# Tuning a minibinder against an archaeal adenine phosphoribosyltransferase

The surface this 71-residue minibinder covers is mostly loops and strands, with a little helix alongside, on adenine phosphoribosyltransferase from a Candidatus Methanomethylophilaceae archaeon. All structures and binding effects here come from computation, not measurement.

Target sequence: MLERTRASLESSPIIMKNGYPYVVNPILDGVPRMDPDVLREITDRMLEIGDFDCDLILAPEAMALPFASIVSLETNVPYAIIRKRSYGFDDEIRIDKSTGYATSSMYINDIRPGERIAIIDDVVSTGGTLKSIVDAIRARGCEVTELIVAVNKSADVEKVSERLGIRIKYVIGLDVVDGRPVCKH

Starting binder: SKYDVPKIERELGEAARANDAQAIMQALARLLMSGLDDAEVDALIRKHGISPEMQEKVRAVGQEPFAYVLR

Each trial modifies the template, meaning the best design so far. Replaced residues are always the binder's, and the partners they touch are the target's.

## Trial 1

The replacements are L to F at position 32, F to Q at 66 and R to Q at 71. L32 and F66 rest against Y101, while the terminal R71 pairs with D122 and touches V123.

The variant is much less likely to bind, by the model, and has no reliable placement. Losing an aromatic contact and a salt bridge together may be the cause.

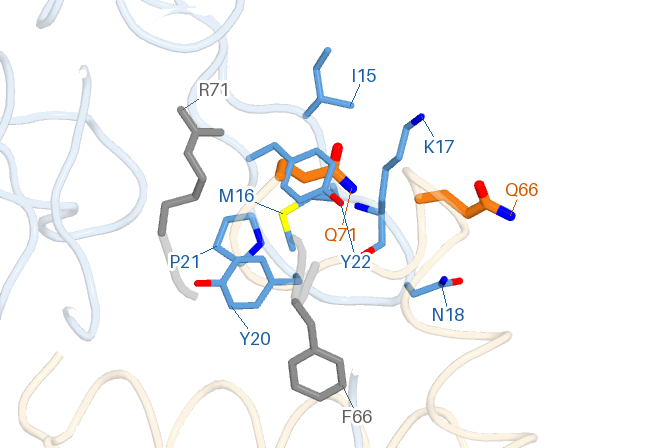
R to Q at 71 and F to Q at 66, overlaid on the template's pose near target K17, Y20 and Y22 (old side chains gray, new orange, target blue). Only one of the repeated predictions is pictured each time, with dashes for its possible hydrogen bonds; the text follows the consensus of the predictions, so the two can differ.

## Trial 2

This trial has D to Y at position 37 and D to E at 38. Loop residue D37 touches R163, while D38, in helix 3, pairs with K97, touches T99 and hydrogen-bonds to Y101.

Predicted binding is much tighter, and this becomes the template. Y37 lies against R163 and E38 keeps the K97 salt bridge. Binder L28 now reaches Y101, R59 bonds to the G100 backbone, and V69's backbone bonds to T126. The longer glutamate may let the binder seat better, though either replacement could be responsible.

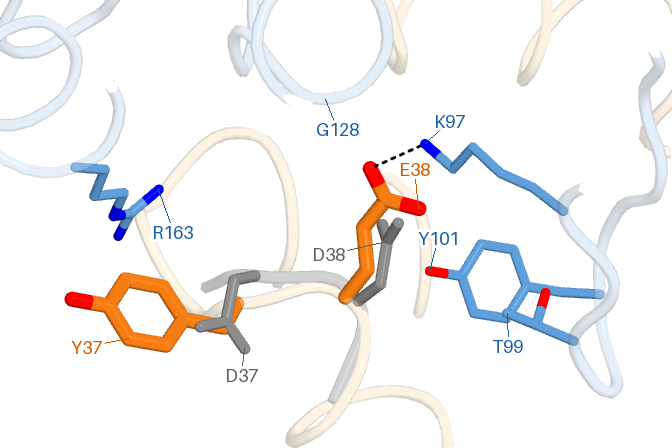
D to Y at 37 and D to E at 38, with target K97, Y101 and R163.

## Trial 3

Helix 4 takes R to N at position 59, Y to D at 68 and V to A at 69. R59 bonds to the T99 and G100 backbone and lies along Y101 and A102. Y68 touches Y22 and bonds to target D29; V69 touches Y20 and bonds through its backbone to T126.

The model rates binding much less likely and finds no convincing pose. All three side chains shrink, probably giving up too much packing.

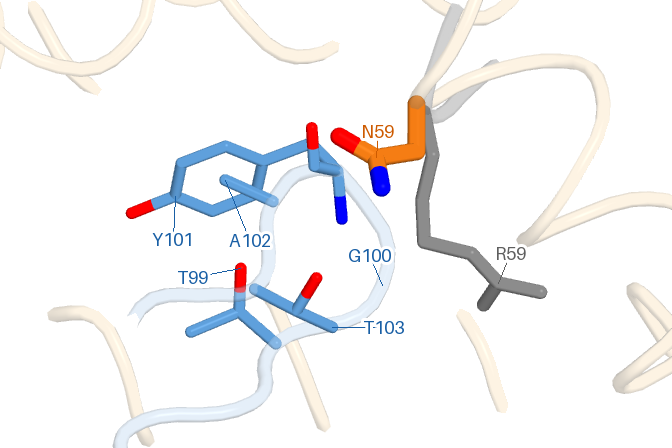
R to N at 59, with target T99 through T103.

## Trial 4

Next come V to L at position 41, R to Q at 59 and P to V at 65. V41 touches Y101, R59 holds the T99–A102 stretch, and P65 meets Y20.

The variant is predicted to bind more weakly. L41 and V65 keep the same partners, but both Q59 and binder D42 lack the template's bonds to the G100 backbone, suggesting a looser grip on that loop.

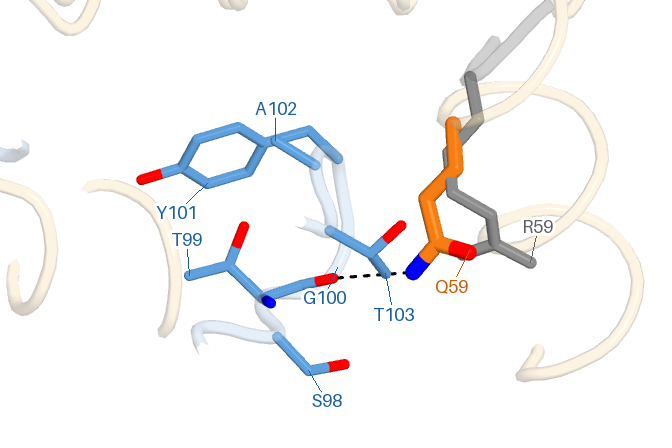
R to Q at 59, with target T99, G100 and Y101.

## Trial 5

The replacements are K to E at position 2, I to T at 45 and R to E at 59. K2 pairs with D175, I45 covers G100 and Y101, and R59 bonds to the nearby backbone.

Binding becomes much less likely, by the model, with no dependable pose. Glutamate could repel D175, and it cannot donate arginine's hydrogen bonds.

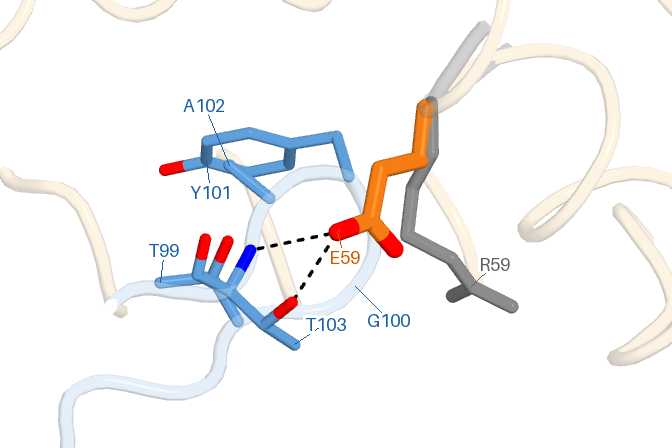
R to E at 59, with target T99 through T103.

## Trial 6

Here we have L to V at position 36 and R to A at 71. L36 only grazes R163. R71 pairs with D122, touches V123 and makes a backbone bond with G127.

Much weaker binding is predicted. V36 has no steady partner, and A71 makes only a backbone bond with S125. More distant contacts go too, including binder E64's salt bridge with K17. Since L36 touches so little, losing the arginine is the likelier cause.

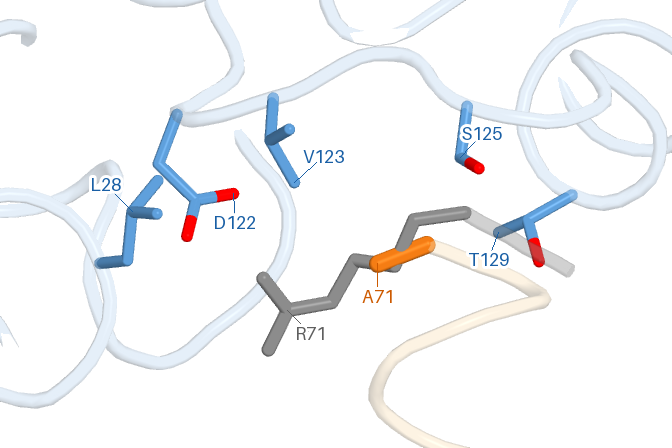
R to A at 71, with target D122, V123 and S125.

## Trial 7

This one combines D to T at position 42, E to N at 64 and R to Q at 71. D42 touches T99 and bonds to the G100 backbone, E64 pairs with K17, and R71 pairs with D122.

The variant is much less likely to bind, by the model, and cannot be placed reliably. Removing charged contacts at separate sites plausibly adds up.

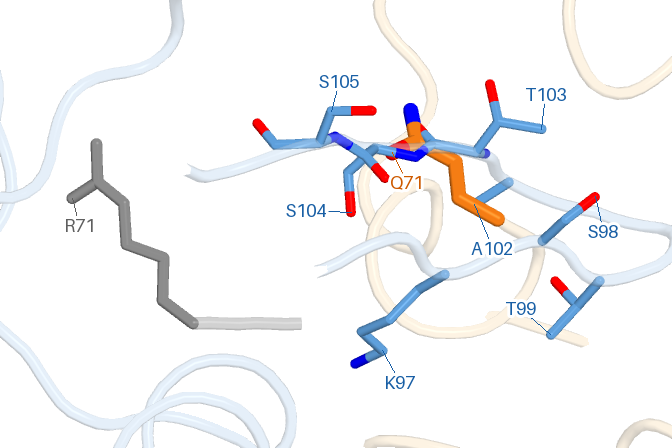
R to Q at 71, overlaid on the template's pose, with target K97, T99 and A102.

## Trial 8

The replacements are A to L at position 29, I to V at 45 and Y to M at 68. A29, in helix 2, touches Y20; I45 covers G100 and Y101; Y68 touches Y22 and bonds to target D29.

Tighter binding is predicted, making this the template. L29 meets Y20, M68 spans Y20 and Y22, and V45 only brushes its old partners. Nonpolar coverage of the tyrosines may outweigh the lost hydrogen bonds, including binder Q26's to N18.

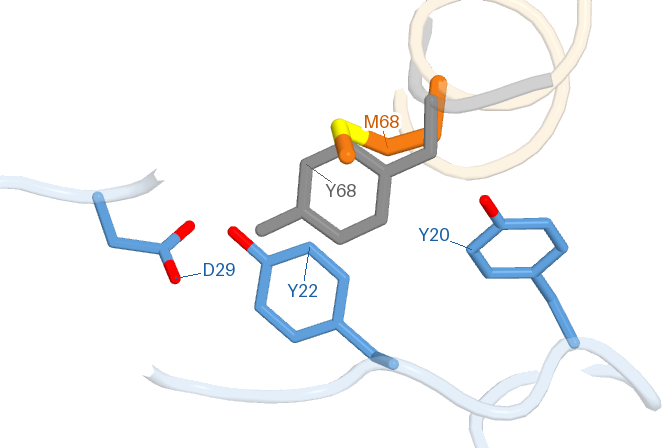
Y to M at 68, with target Y20, Y22 and D29.

## Trial 9

Now come Q to I at position 22, F to L at 66 and V to P at 69. Binder Q22 bonds to N18, F66 rests on Y101, and V69 touches Y20 and bonds through its backbone to T126.

By the model, binding is far less likely, and no clear pose emerges. Proline lacks a backbone NH and may distort the segment facing T126, though the other replacements could also hurt.

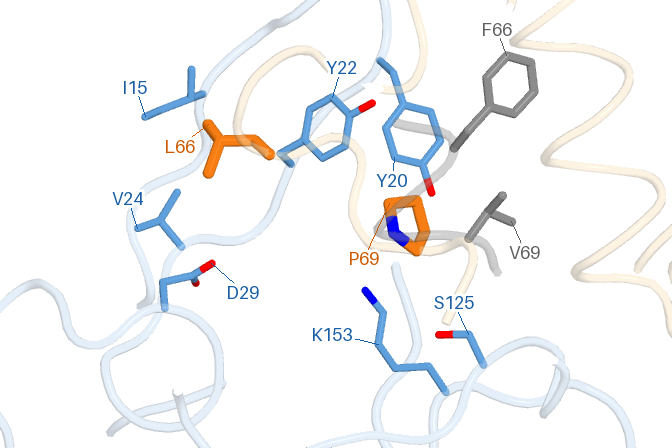
V to P at 69 and F to L at 66, with target Y20, Y22 and S125.

## Trial 10

This trial makes E to Y at position 38, V to N at 45 and L to S at 70. E38 pairs with K97, V45 skims G100 and Y101, and L70's backbone bonds to T126, G128 and T129.

The result is much less likely to bind, by the model, with its placement uncertain. Tyrosine cannot replace the salt bridge, and the polar newcomers at 45 and 70 may weaken packing.

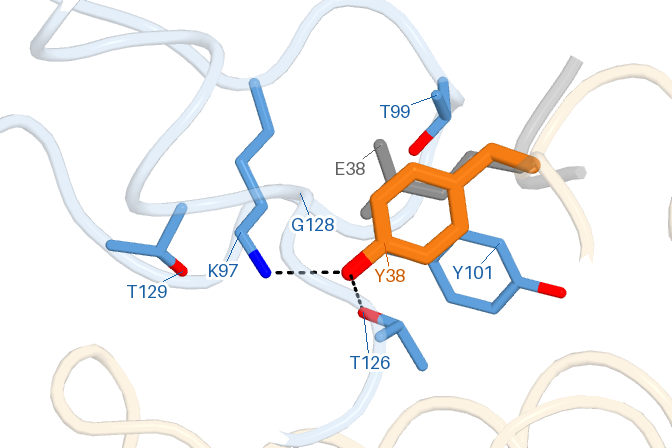
E to Y at 38, with target K97, T99 and Y101.

## Trial 11

The replacements are D to E at position 42 and P to L at 65. D42 touches T99 and bonds to the G100 backbone; P65 sits lightly against N18 and Y20.

Predicted binding is weaker. E42 bonds to Y101 instead, L65 contacts K17 and Y20, and binder E38 loses K97 and Y101. The larger side chains may shift helix 3 out of position.

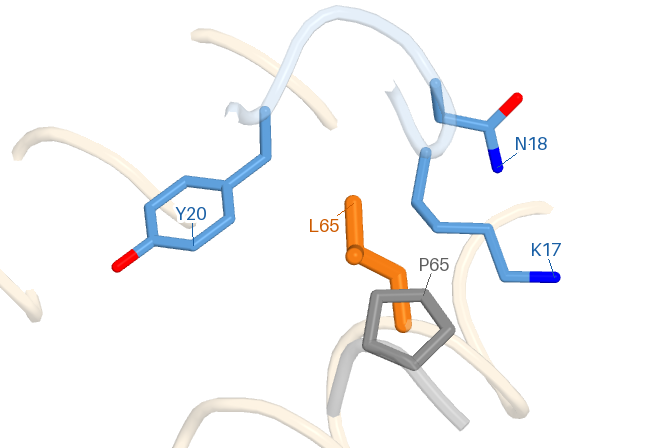
P to L at 65, with target K17, N18 and Y20.

## Trial 12

Next are Q to H at position 26 and P to V at 65. Both old residues graze N18, and P65 also brushes Y20.

This variant is predicted to bind more weakly. H26 bonds to the N18 backbone and touches G19, and V65 meets Y20, but binder E38 again loses its partners. Trials 4 and 11 also remove P65, so proline's rigidity may matter more than its contacts.

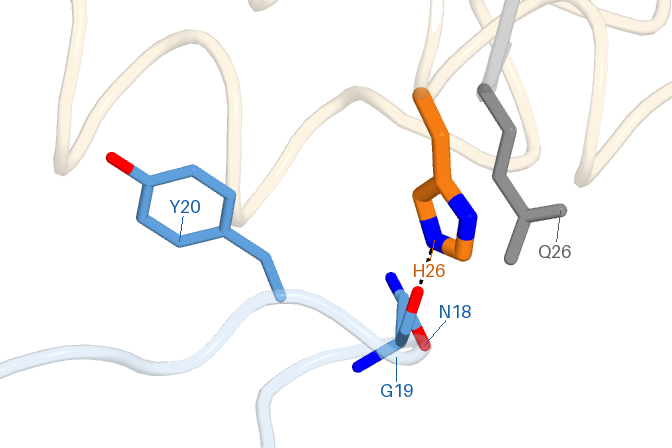
Q to H at 26, with target N18, G19 and Y20.

## Trial 13

Here the replacements are M to H at position 25, Y to D at 37 and M to Y at 68. M25 touches N18, Y37 lies against K159 and R163, and M68 spans Y20 and Y22.

The model finds binding much less likely and gives no trustworthy pose. Two replacements undo parts of earlier gains, which may contribute, but H25 could matter too.

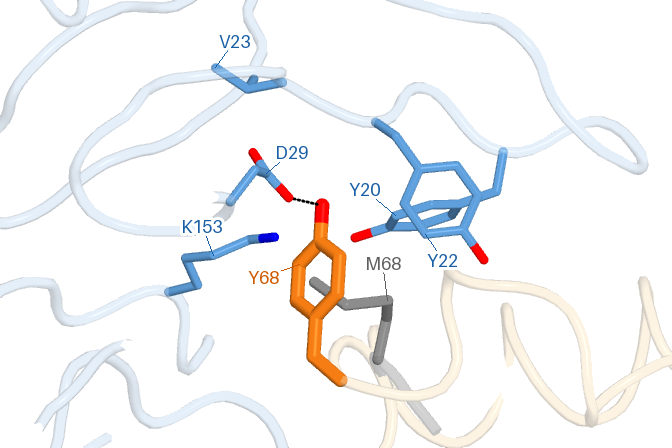
M to Y at 68, with target Y20, Y22 and K153.

## Trial 14

Three replacements preserve charge: E to D at position 38, R to K at 59 and E to D at 64. E38 pairs with K97, R59 holds T99 through A102, and E64 pairs with K17.

Binding is far less likely, by the model, and the pose is unresolved. Charge alone seems insufficient: aspartate has less reach, and lysine lacks arginine's flat hydrogen-bonding head.

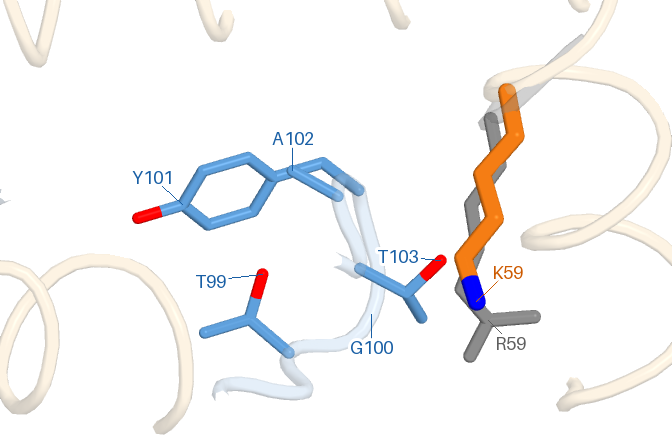
R to K at 59, overlaid on the template's pose, with target T99 through T103.

## Trial 15

This trial has L to Y at position 29, Y to R at 37 and E to M at 64. L29 touches Y20, Y37 lies against K159 and R163, and E64 pairs with K17.

The variant is predicted to bind more tightly and becomes the template. Y29 meets Y20, while M64 trades the salt bridge for packing against K17 and Y22. Binder M33, M68 and V69 lose contact with Y20. The new packing may explain the gain; R37, beside the like-charged R163, offers no obvious benefit.

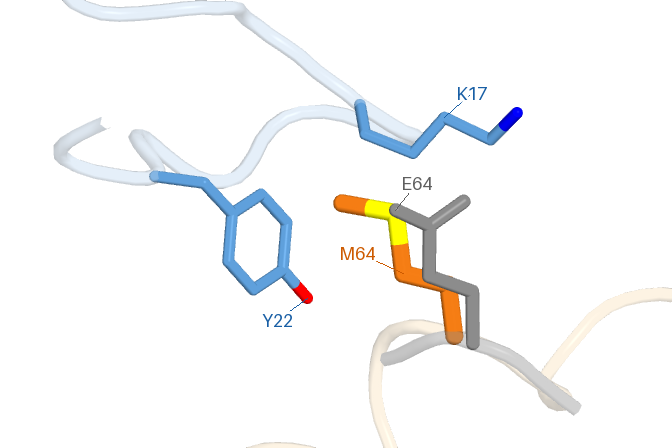
E to M at 64, with target K17 and Y22.

## Trial 16

The replacements are K to L at position 2 and R to E at 30. K2 has no steady partner in this template, and R30 only brushes Y20.

The design is much less likely to bind, by the model, and lacks a credible pose. Such faint contacts do not explain the drop.

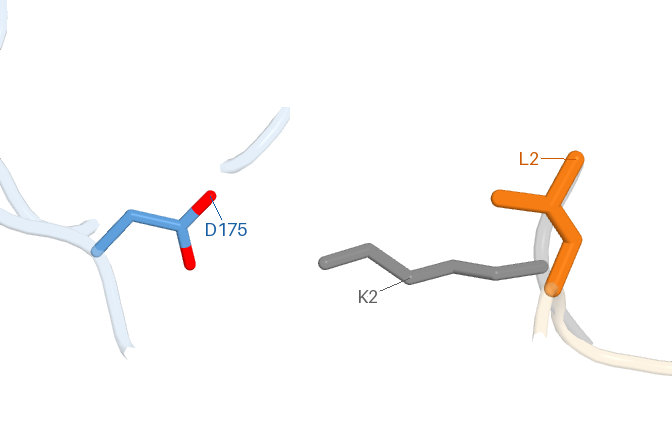
K to L at 2, overlaid on the template's pose, with target D175.

## Trial 17

Now come R to D at position 37, E to D at 38 and M to Y at 68. R37 sits near R163, E38 pairs with K97 and bonds through its backbone to Y101, and M68 touches Y22.

Weaker binding is predicted. Yet D37 and binder E40 form salt bridges with R163, D38 keeps K97 and adds a bond to Y101, and Y68 bonds to K153. The contacts do not account for this; perhaps the new polar bonds fail to repay the cost of shedding water.

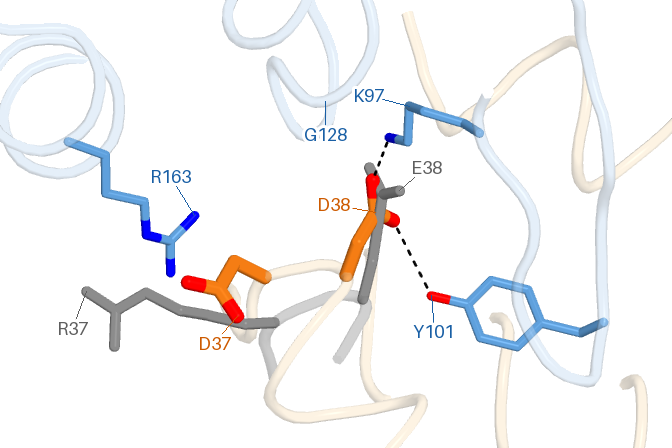
R to D at 37 and E to D at 38, with target K97, Y101 and R163.

## Trial 18

The replacements are M to S at position 25, V to N at 69 and R to I at 71. M25 grazes N18, V69's backbone bonds to T126, and R71 pairs with D121 and D122.

By the model, binding is much less likely, with no settled pose. Isoleucine cannot pair with the aspartates, which is a plausible cause.

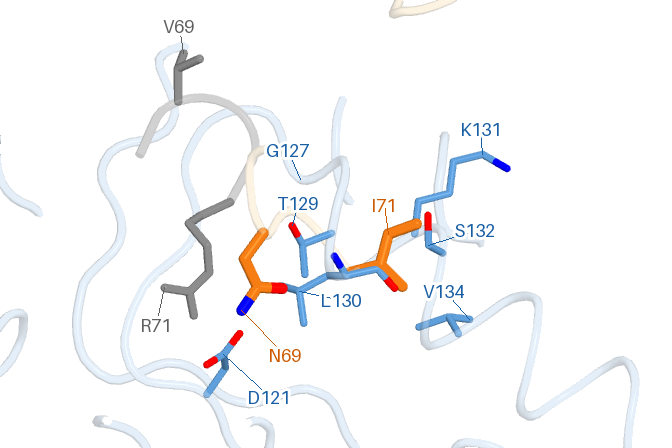
R to I at 71 and V to N at 69, overlaid on the template's pose, with target D121, G127 and T129.

## What the predictions favor

The best design comes from trial 15. It has a confidently modelled interface and is predicted to bind much more tightly than the start, carrying Y29, R37, E38, V45, M64 and M68.

Final binder: SKYDVPKIERELGEAARANDAQAIMQALYRLLMSGLREAEVDALVRKHGISPEMQEKVRAVGQMPFAMVLR

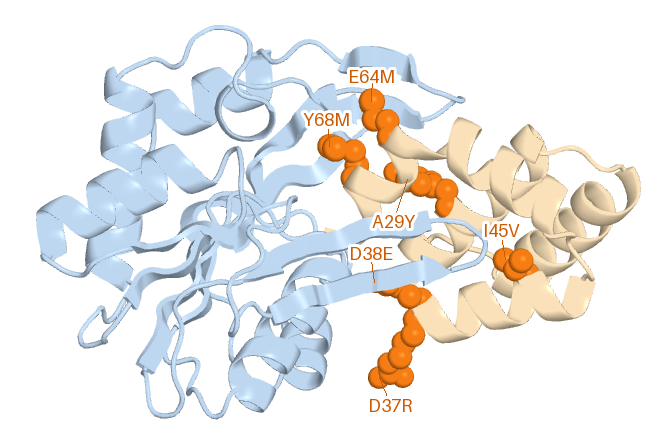
The final complex, with the target pale blue, the binder pale orange and side chains that differ from the start as orange spheres.

Replacements always come in groups, so these preferences are inferences. The predictions favor surrounding target Y101 with nonpolar binder residues L28, L32, V41, V58 and F66. Around it, binder R59 and D42 bond to the target backbone at T99 and G100, and E38 pairs with K97. At the binder's tail, they favor R71 against target D121 and D122, with the backbone of V69 and L70 bonding to the T126–T129 stretch.

Target K17, Y20 and Y22 appear to suit large packing side chains, such as tyrosine at binder position 29 and methionine at 64 and 68. Avoid replacing binder R59, R71 or P65, or shortening E38, since every such variant is predicted to bind less well. Extra salt bridges to target R163 are no guarantee of tighter predicted binding.